The binder covered a patch on the kinase domain of Caenorhabditis elegans ZYG-1 where hydrophobic side chains from neighboring helices lay among positively charged arginines and lysines. It was a 74-residue minibinder with two helices. Every structure and every effect on binding described here was predicted by computer, and none was measured.

Target sequence: YSHLKEIGKGGFGVVYAAQRENGEKVAIKRIDKKVPKNRVWTEIQTMKELKKSKYVVEFYEDFVEDGYTYIVMELCEGGSLQAYVREHGALDDATAVHVLRQLISAVSFMHRVNVIHRDLSAGNVFIKDSKKKKMTVKLGDFGLATTLGRGETTCTIVGTPGFIAPQVYDQEYTQSADVYSLGAVLYTMLTARNPPPKGLPPTCGMSPNAARLVEQMMDTDAKKRIPLTQIVLSEFM

Starting binder: MTEKEREIERLINMLGEVPDDIFLVLYHVRLDLEDDDLDEKEKEKALEDAVEEVNDLIKEFNEIKEKLEEVIRR

Structure prediction before any mutation:
Amino acid sequence: YSHLKEIGKGGFGVVYAAQRENGEKVAIKRIDKKVPKNRVWTEIQTMKELKKSKYVVEFYEDFVEDGYTYIVMELCEGGSLQAYVREHGALDDATAVHVLRQLISAVSFMHRVNVIHRDLSAGNVFIKDSKKKKMTVKLGDFGLATTLGRGETTCTIVGTPGFIAPQVYDQEYTQSADVYSLGAVLYTMLTARNPPPKGLPPTCGMSPNAARLVEQMMDTDAKKRIPLTQIVLSEFM
Amino acid sequence: MTEKEREIERLINMLGEVPDDIFLVLYHVRLDLEDDDLDEKEKEKALEDAVEEVNDLIKEFNEIKEKLEEVIRR
């Protein structure tokens, strides 16, 4: 690999843009040595299981050098959706619908193979192509993902503030928590602001259809929260 | 509610979820077929993948149905 250029940094490590010998552009994530090896292994296996989904960042390979684990993956040159809306402002409704359809495809695929993301946020949605007719995105960063079948729960509290479903603070993590996180991503796309860590975000300034859908996706009662099938049938979509 | 009755309710709910998954698979392949940025080979691949996913969901549906039949016999 050549032409390494740092494009991201976080508590888990550093991400580089790089080239293979054939000139193919890739992303390389160098995992911080302090990250537990079982979490690194979980991220790699999760990306491998999700390889068939076209809206998930594709895993290419991994290797160890000088005690660091490196994950080579698909490069999304547009950066995160979070960074994009911070720089360019809110998306129009049509673009937000198009992006949300892609994320629903990724999330529905994950849930069918019993994977929950647990850190679904605008920062983990990556822009593959913003120059075509419509924005193309990919879901990434599976370091907090876990396996959870239909109706199962997990007790670990993880996620990004503002995107965490309320039931997670009561240690009742289910697949519906990813739906709440998708609602928070929709809010961020339409307002260029993240939802508050607690409570339903203010939806003033949104179209009535958008506001209604955000409220349904971010319903604090997990049993009442709108399912994916009804999201795609909603008037906003 | 008895333990048997709770298991039956759970399995019935699981059976109802499989059609929802099939609906989402078909929803997304229709979007692919309408996408002007995909060529004919890419659209054919999307159809083949959707059929494979539906076949897998049918298998899951039958497995859940068989578990329900077993519980009813208890």

On the binder's first helix, Phe23, Leu24, Tyr27 and His28 together covered target Ile104, Leu228, Val232 and Leu233. Around them, acidic residues from both helices formed salt bridges with target Lys52, Lys54, Arg112 and Arg150. Each variant was made from the best binder so far, called the parent sequence, and compared with it. Below, residues are the binder's unless marked as the target's.

The changes p.Asp21Gln/p.Leu31Trp/p.Glu53Gln altered Asp21 and Glu53, which paired with target Arg150 and Arg112 respectively, and Leu31, which rested on target Arg101. Predicted affinity held level, and the parent sequence stayed. Trp31 spread across target His98, Arg101 and Gln102, perhaps offsetting the salt bridges that neutral glutamines could not make.

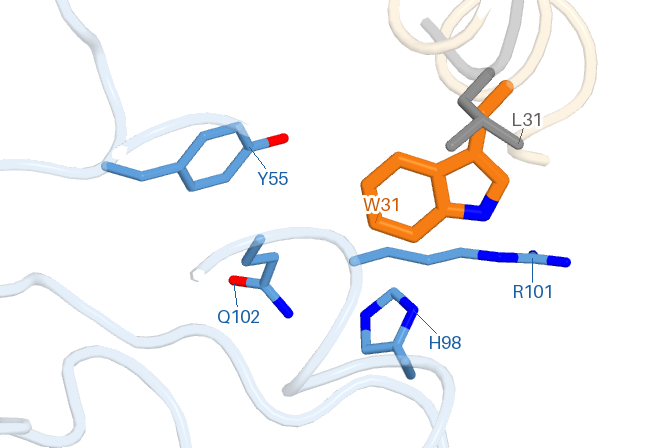
The p.Leu31Trp change (old side chain gray, new orange) with target Tyr55, His98, Arg101 and Gln102 (blue). Only one of the repeated predictions is pictured each time, with dashes for its possible hydrogen bonds; the text follows the consensus of the predictions, so the two can differ.

In p.Glu17Gln/p.Phe23Ile/p.Tyr27Trp, Glu17 had paired with target Arg150, Phe23 had covered target Thr229, Val232 and Leu233, and Tyr27 had touched target Val232 while hydrogen-bonding to target Arg101. Predicted affinity was far lower. No reliable bound arrangement emerged, possibly because branched isoleucine and bulky tryptophan fitted poorly where the original rings had lain.

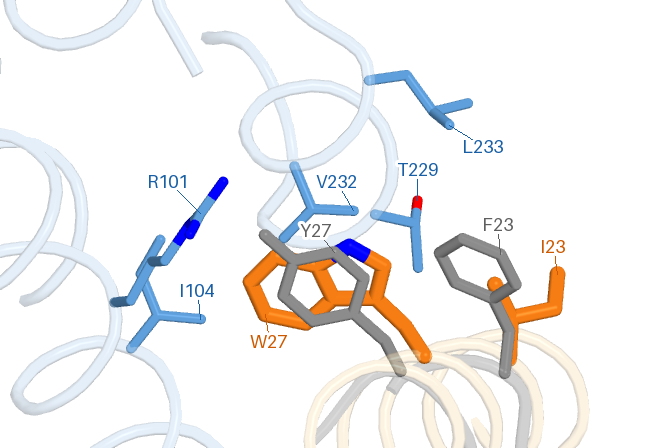
Changes p.Phe23Ile/p.Tyr27Trp with target Arg101, Ile104, Thr229, Val232 and Leu233.

Next, p.Leu31His/p.Glu53Asp/p.Asp56Lys replaced the leucine on target Arg101, the glutamate paired with target Arg112, and a second-helix aspartate without a steady partner. The set was predicted to stabilize the complex and became the parent sequence. His31 and the shorter Asp53 kept their predecessors' contacts, and Lys56 gained no steady one, so the contacts did not explain the improvement.

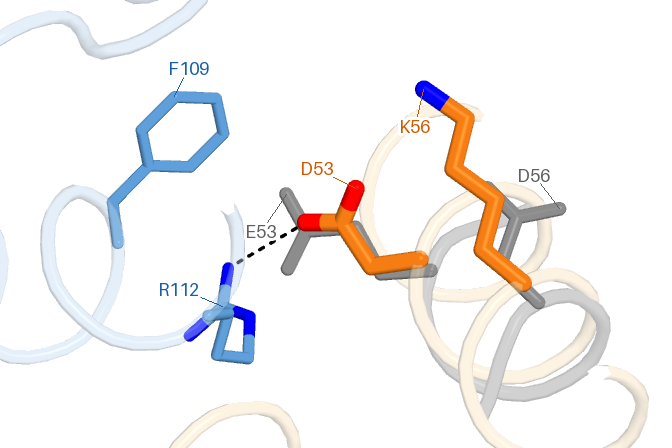
Changes p.Glu53Asp/p.Asp56Lys with target Phe109 and Arg112.

Before p.His28Phe/p.Val29Phe/p.Lys65Met, His28 lay against target Arg101, Ile104 and Ser105, while the other two positions had no lasting contact. Predicted affinity was slightly higher, and all three changes were carried forward. Only Phe28 engaged the target, through the same three residues; its nonpolar ring may have suited target Ile104 better than polar histidine.

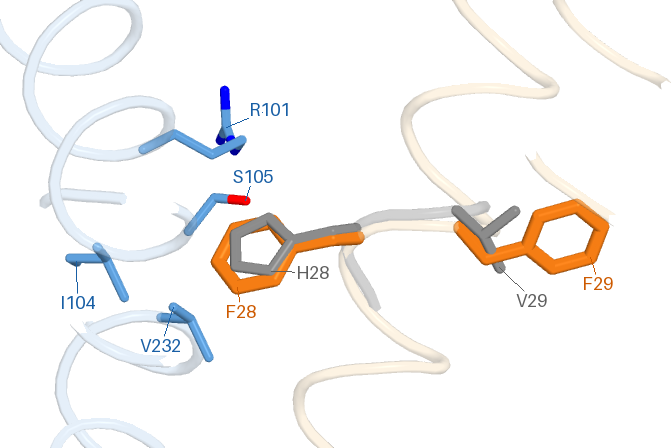
Changes p.His28Phe/p.Val29Phe with target Arg101, Ile104, Ser105 and Val232.

Of the residues replaced in p.Met14Leu/p.Phe29Val/p.Lys41Glu, only Met14 touched the target, at Arg150. With predicted affinity essentially unchanged, the parent sequence remained. Leu14 preserved that contact, although Glu60 lost its salt bridge to the same arginine. Tolerance of the return to Val29 suggested that Phe29 had contributed little.

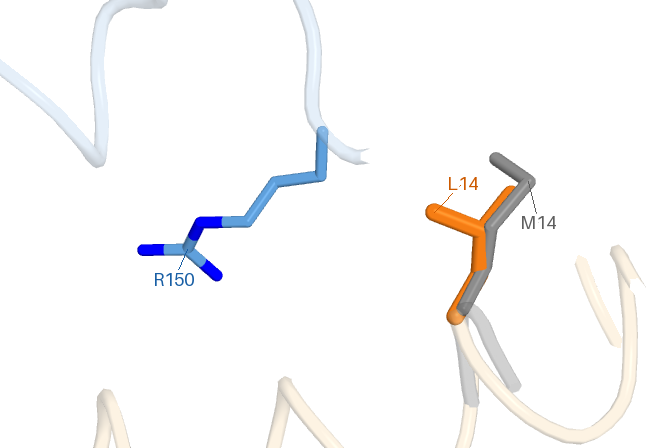
The p.Met14Leu change beside target Arg150.

The variant p.Phe23Ile/p.Phe28Gln/p.Glu52Trp exchanged the rings lying on target Val232 and Ile104, along with the glutamate paired with target Lys52. It was predicted to destabilize the complex greatly. The binder could not be placed with confidence, plausibly because two aromatic contacts and a charge pair had gone at once.

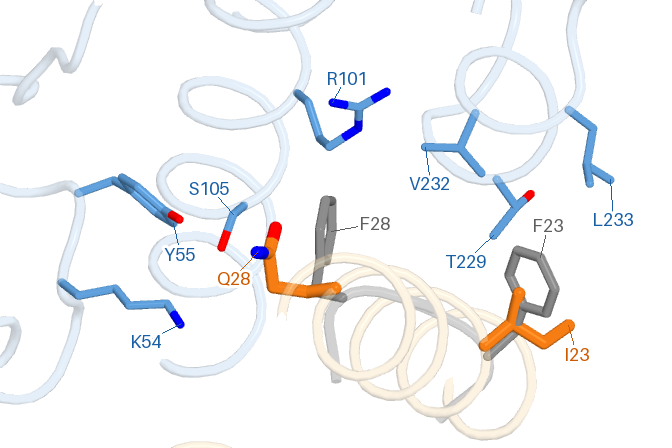
Changes p.Phe23Ile/p.Phe28Gln with target residues including Arg101, Ser105, Val232 and Leu233.

None of the residues altered by p.Glu3Pro/p.Ile8Gln/p.Ala46Glu had a steady target contact. Predicted affinity scarcely moved, and the changes were dropped. Glu46 reached target Lys54 from the second helix, but an exposed salt bridge often adds little, since water already solvates both charges well.

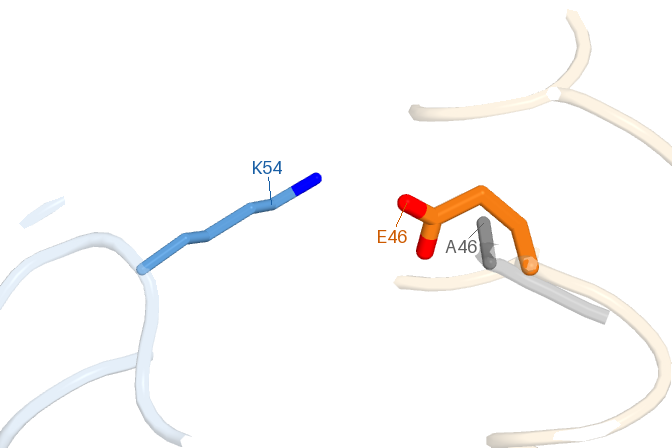
The p.Ala46Glu change beside target Lys54.

In p.Met14Leu/p.Asp32Glu/p.Glu66Lys, Met14 had leaned on target Arg150, Asp32 had paired with target Lys54, and Glu66 had been outside the interface. Predicted affinity was lower. Leu14 kept its contact, but Glu32 only grazed the lysine, and Glu60 lost its bridge to target Arg150. Losing both charge pairs together may have been the cost.

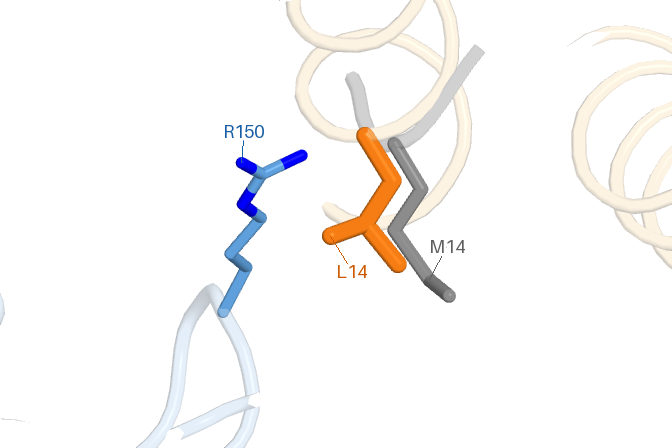
The p.Met14Leu change with target Arg150.

The changes p.Val18His/p.Asp32Trp/p.Leu57Tyr put rings where Val18 had brushed target Arg150, Asp32 had bridged to target Lys54, and Leu57 had rested on target Arg112. The result was a far lower predicted affinity. Without a dependable model of the complex, crowding near the arginines and loss of the acid remained only possible causes.

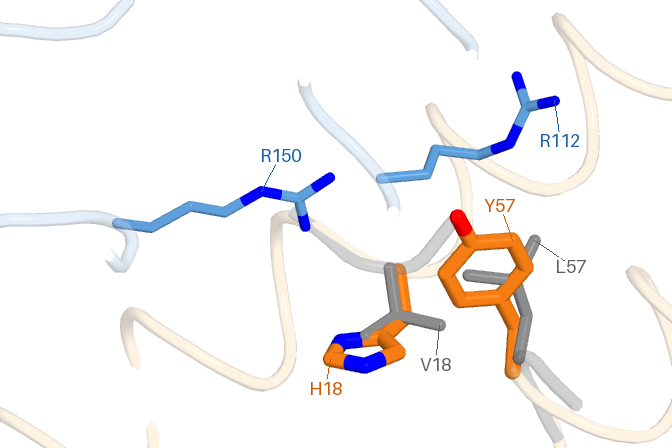
Changes p.Val18His/p.Leu57Tyr with target Arg112 and Arg150.

With p.Glu5Gln/p.Arg30Lys/p.Arg74Gln, the changes fell on two first-helix positions and the chain's end, none in regular contact with the target. The predicted effect was neutral, leaving the parent sequence in place. Glu60 settled against target Arg150, while the new side chains stayed uninvolved.

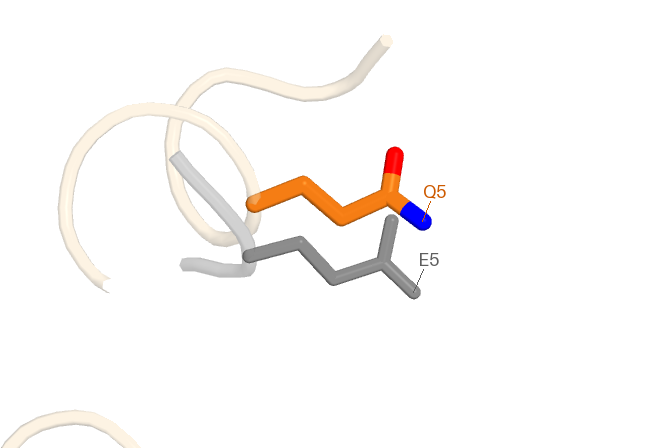
The p.Glu5Gln change, with no target residue close enough to draw.

The variant p.Phe23Leu/p.Leu24Ile/p.Phe28Trp reshaped both phenylalanines on the hydrophobic patch, plus the leucine touching target Leu228, Thr229 and Val232. A large destabilization was predicted, and no trustworthy binding position was found. All three replacements were hydrophobic, which suggested that shape mattered here as well, though no single change could be blamed.

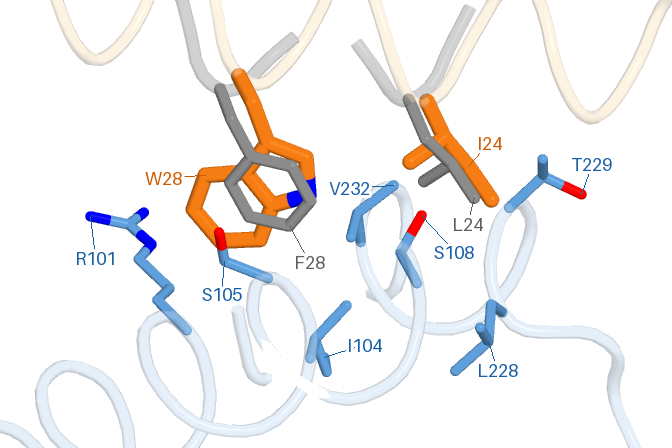
Changes p.Leu24Ile/p.Phe28Trp with target residues including Ile104, Leu228, Thr229 and Val232.

Before p.Met14Phe/p.Gly16Met/p.His31Tyr, Met14 contacted target Arg150, His31 contacted target Arg101, and Gly16 had no partner. This combination was predicted to destabilize the complex. Both contacts survived, and Tyr31 added a hydrogen bond to target Arg101, but Val25 left target Arg112 and Glu60 lost its bridge to target Arg150. The larger side chains may have shifted how the binder sat.

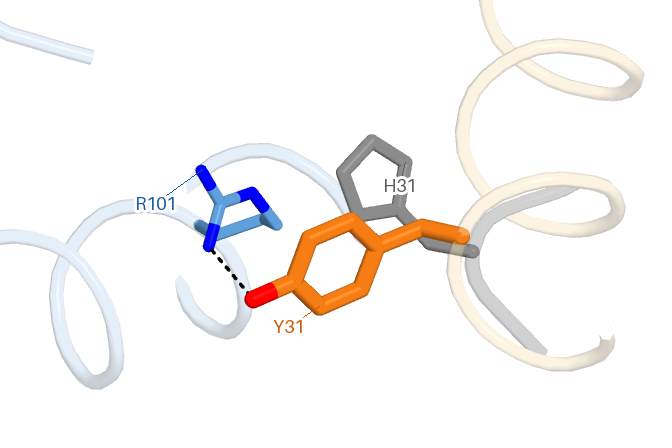
The p.His31Tyr change beside target Arg101.

In p.Met14Leu/p.Glu17Ser/p.Pro19Val, Met14 and Glu17 had both lain against target Arg150, the latter with a salt bridge, while Pro19 had no steady contact. A slightly higher predicted affinity made this the parent sequence. Ser17 formed hydrogen bonds to that arginine, including one through the backbone, and Leu14, Val18 and Glu60 gathered against it. Small serine may have allowed a closer fit, or removing proline may have steadied the first helix.

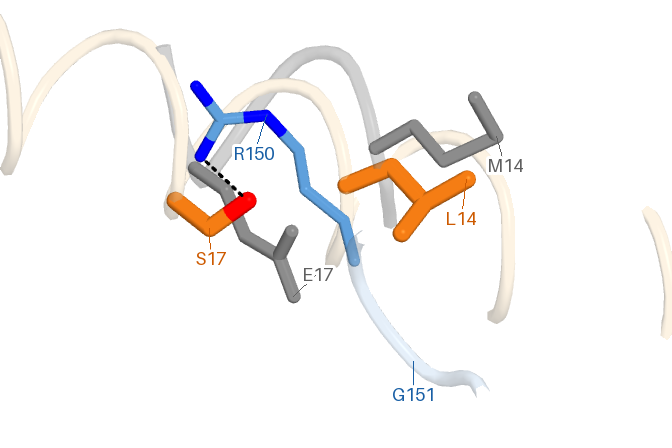
Changes p.Met14Leu/p.Glu17Ser with target Arg150 and Gly151.

The set p.Leu38Val/p.Ala46Ser/p.Arg74Gln altered a loop leucine that skimmed target Lys54 and two residues without partners. Predicted affinity was similar, so the parent sequence stood. Val38 lost the light contact, while salt bridges appeared from Asp35 to target Lys134 and from Glu42 to target Lys54, apparently without net benefit.

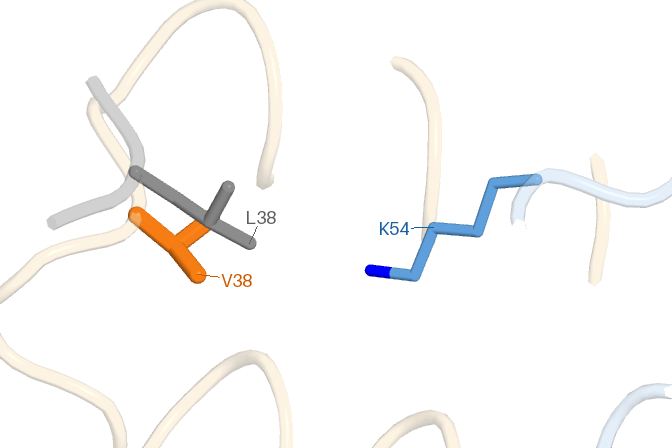
The p.Leu38Val change with target Lys54.

All the changes in p.Phe61Tyr/p.Glu66Lys/p.Glu70Asp lay late in the second helix, outside the interface. They left predicted affinity about the same and were not kept. The new residues also lacked steady contacts, the likely reason they were tolerated, although elsewhere Asp35 paired with target Lys134.

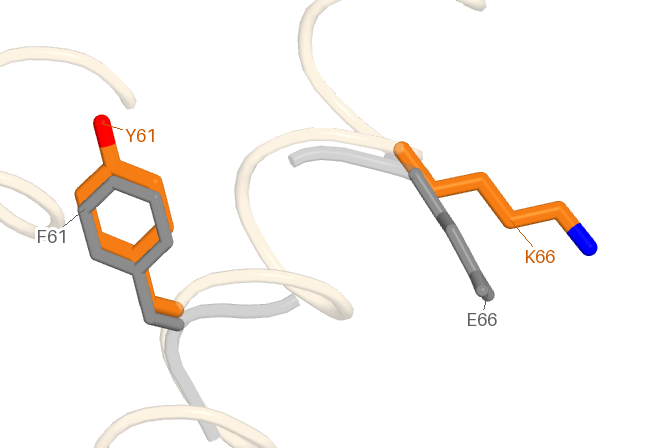
Changes p.Phe61Tyr/p.Glu66Lys, with no target residue near enough to show.

The variant p.Leu14Met/p.Leu15Gln/p.Phe28His changed the leucine on target Arg150, its noncontacting neighbor, and the ring on target Arg101, Ile104 and Ser105. Predicted affinity came out lower. His28 kept the same partners, but Met14 only brushed target Arg150, and Glu60 no longer lay against it. The result fitted a preference for a nonpolar ring at position 28, though looser packing around the arginine or the polar Gln15 could also have contributed.

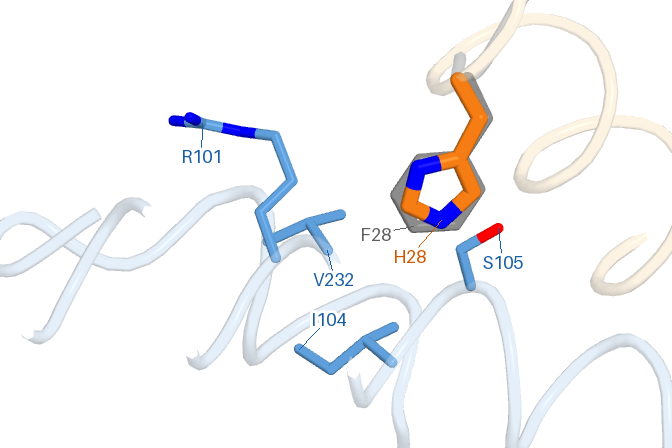
The p.Phe28His change with target Arg101, Ile104, Ser105 and Val232.

In p.Ser17Glu/p.His31Leu/p.Asp32Glu, the outgoing residues had engaged target Arg150, Arg101 and Lys54, respectively. No appreciable shift in affinity was predicted, and the parent sequence was retained. Glu17 restored a salt bridge while keeping the backbone hydrogen bond, perhaps balancing Leu31's faint contact. Glu32 held its bridge this time, so the longer acid could evidently fit.

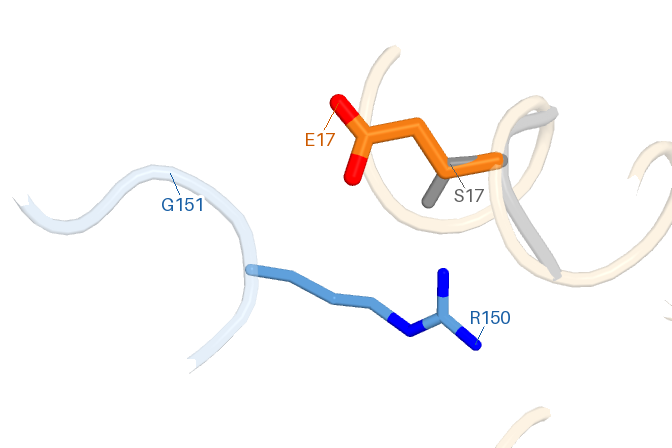
The p.Ser17Glu change with target Arg150 and Gly151.

The changes p.Glu44Asp/p.Met65Leu/p.Arg74Gln involved two second-helix residues and the terminal one, all lacking steady target contacts. Predicted affinity was comparable, and they were not adopted. His31 gained a hydrogen bond to target Arg101, but the replacements found no partners, suggesting that Met65 had no special role.

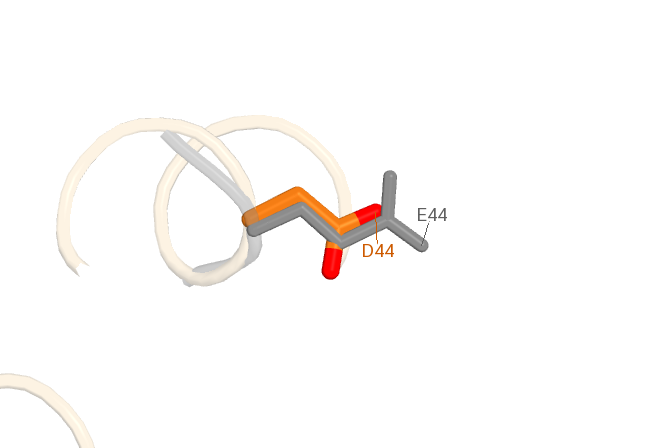
The p.Glu44Asp change, with no target residue within drawing range.

The best design overall was the one reached with p.Met14Leu/p.Glu17Ser/p.Pro19Val, which also carried p.Leu31His/p.Glu53Asp/p.Asp56Lys and p.His28Phe/p.Val29Phe/p.Lys65Met. Its predicted affinity was far higher than the starting binder's, and its interface was modelled with moderate confidence.

Final binder: MTEKEREIERLINLLGSVVDDIFLVLYFFRHDLEDDDLDEKEKEKALEDAVEDVNKLIKEFNEIMEKLEEVIRR

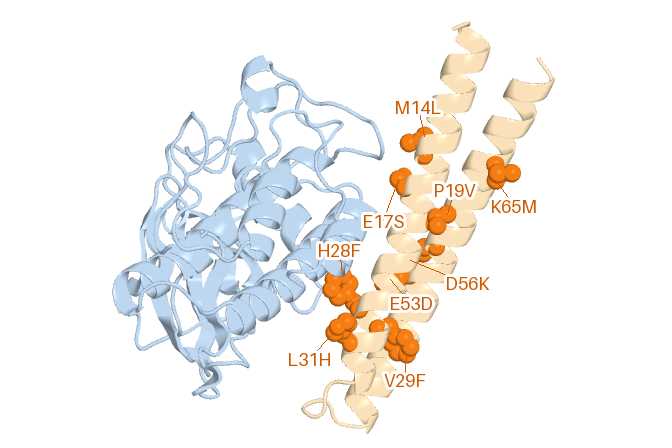
The final complex, with the target pale blue, the binder pale orange, and side chains differing from the start as orange spheres.

For this target, the predictions favored a hydrophobic stripe along one helix: Phe23 and Leu24 against target Thr229 and Val232, Tyr27 hydrogen-bonded to target Arg101, and Phe28 over target Ile104 and Ser105. Around it, they favored acids facing the target's positive charges, with Asp21 and Glu60 at target Arg150, Asp32 at target Lys54, Glu52 at target Lys52 and Asp53 at target Arg112. Aliphatic Leu14, Val18, Val25 and Leu57 lay against the same two arginines. Position 17 accepted serine or glutamate as a polar partner for target Arg150, and position 31 tolerated several side chains.

The predictions argued most strongly against reshaping the stripe, since every variant that replaced Phe23 fared far worse, always alongside other changes. They also disfavored introducing rings at positions 18, 32 and 57 together. Extra salt bridges at the rim, and changes confined to positions outside the interface, brought no clear predicted gain.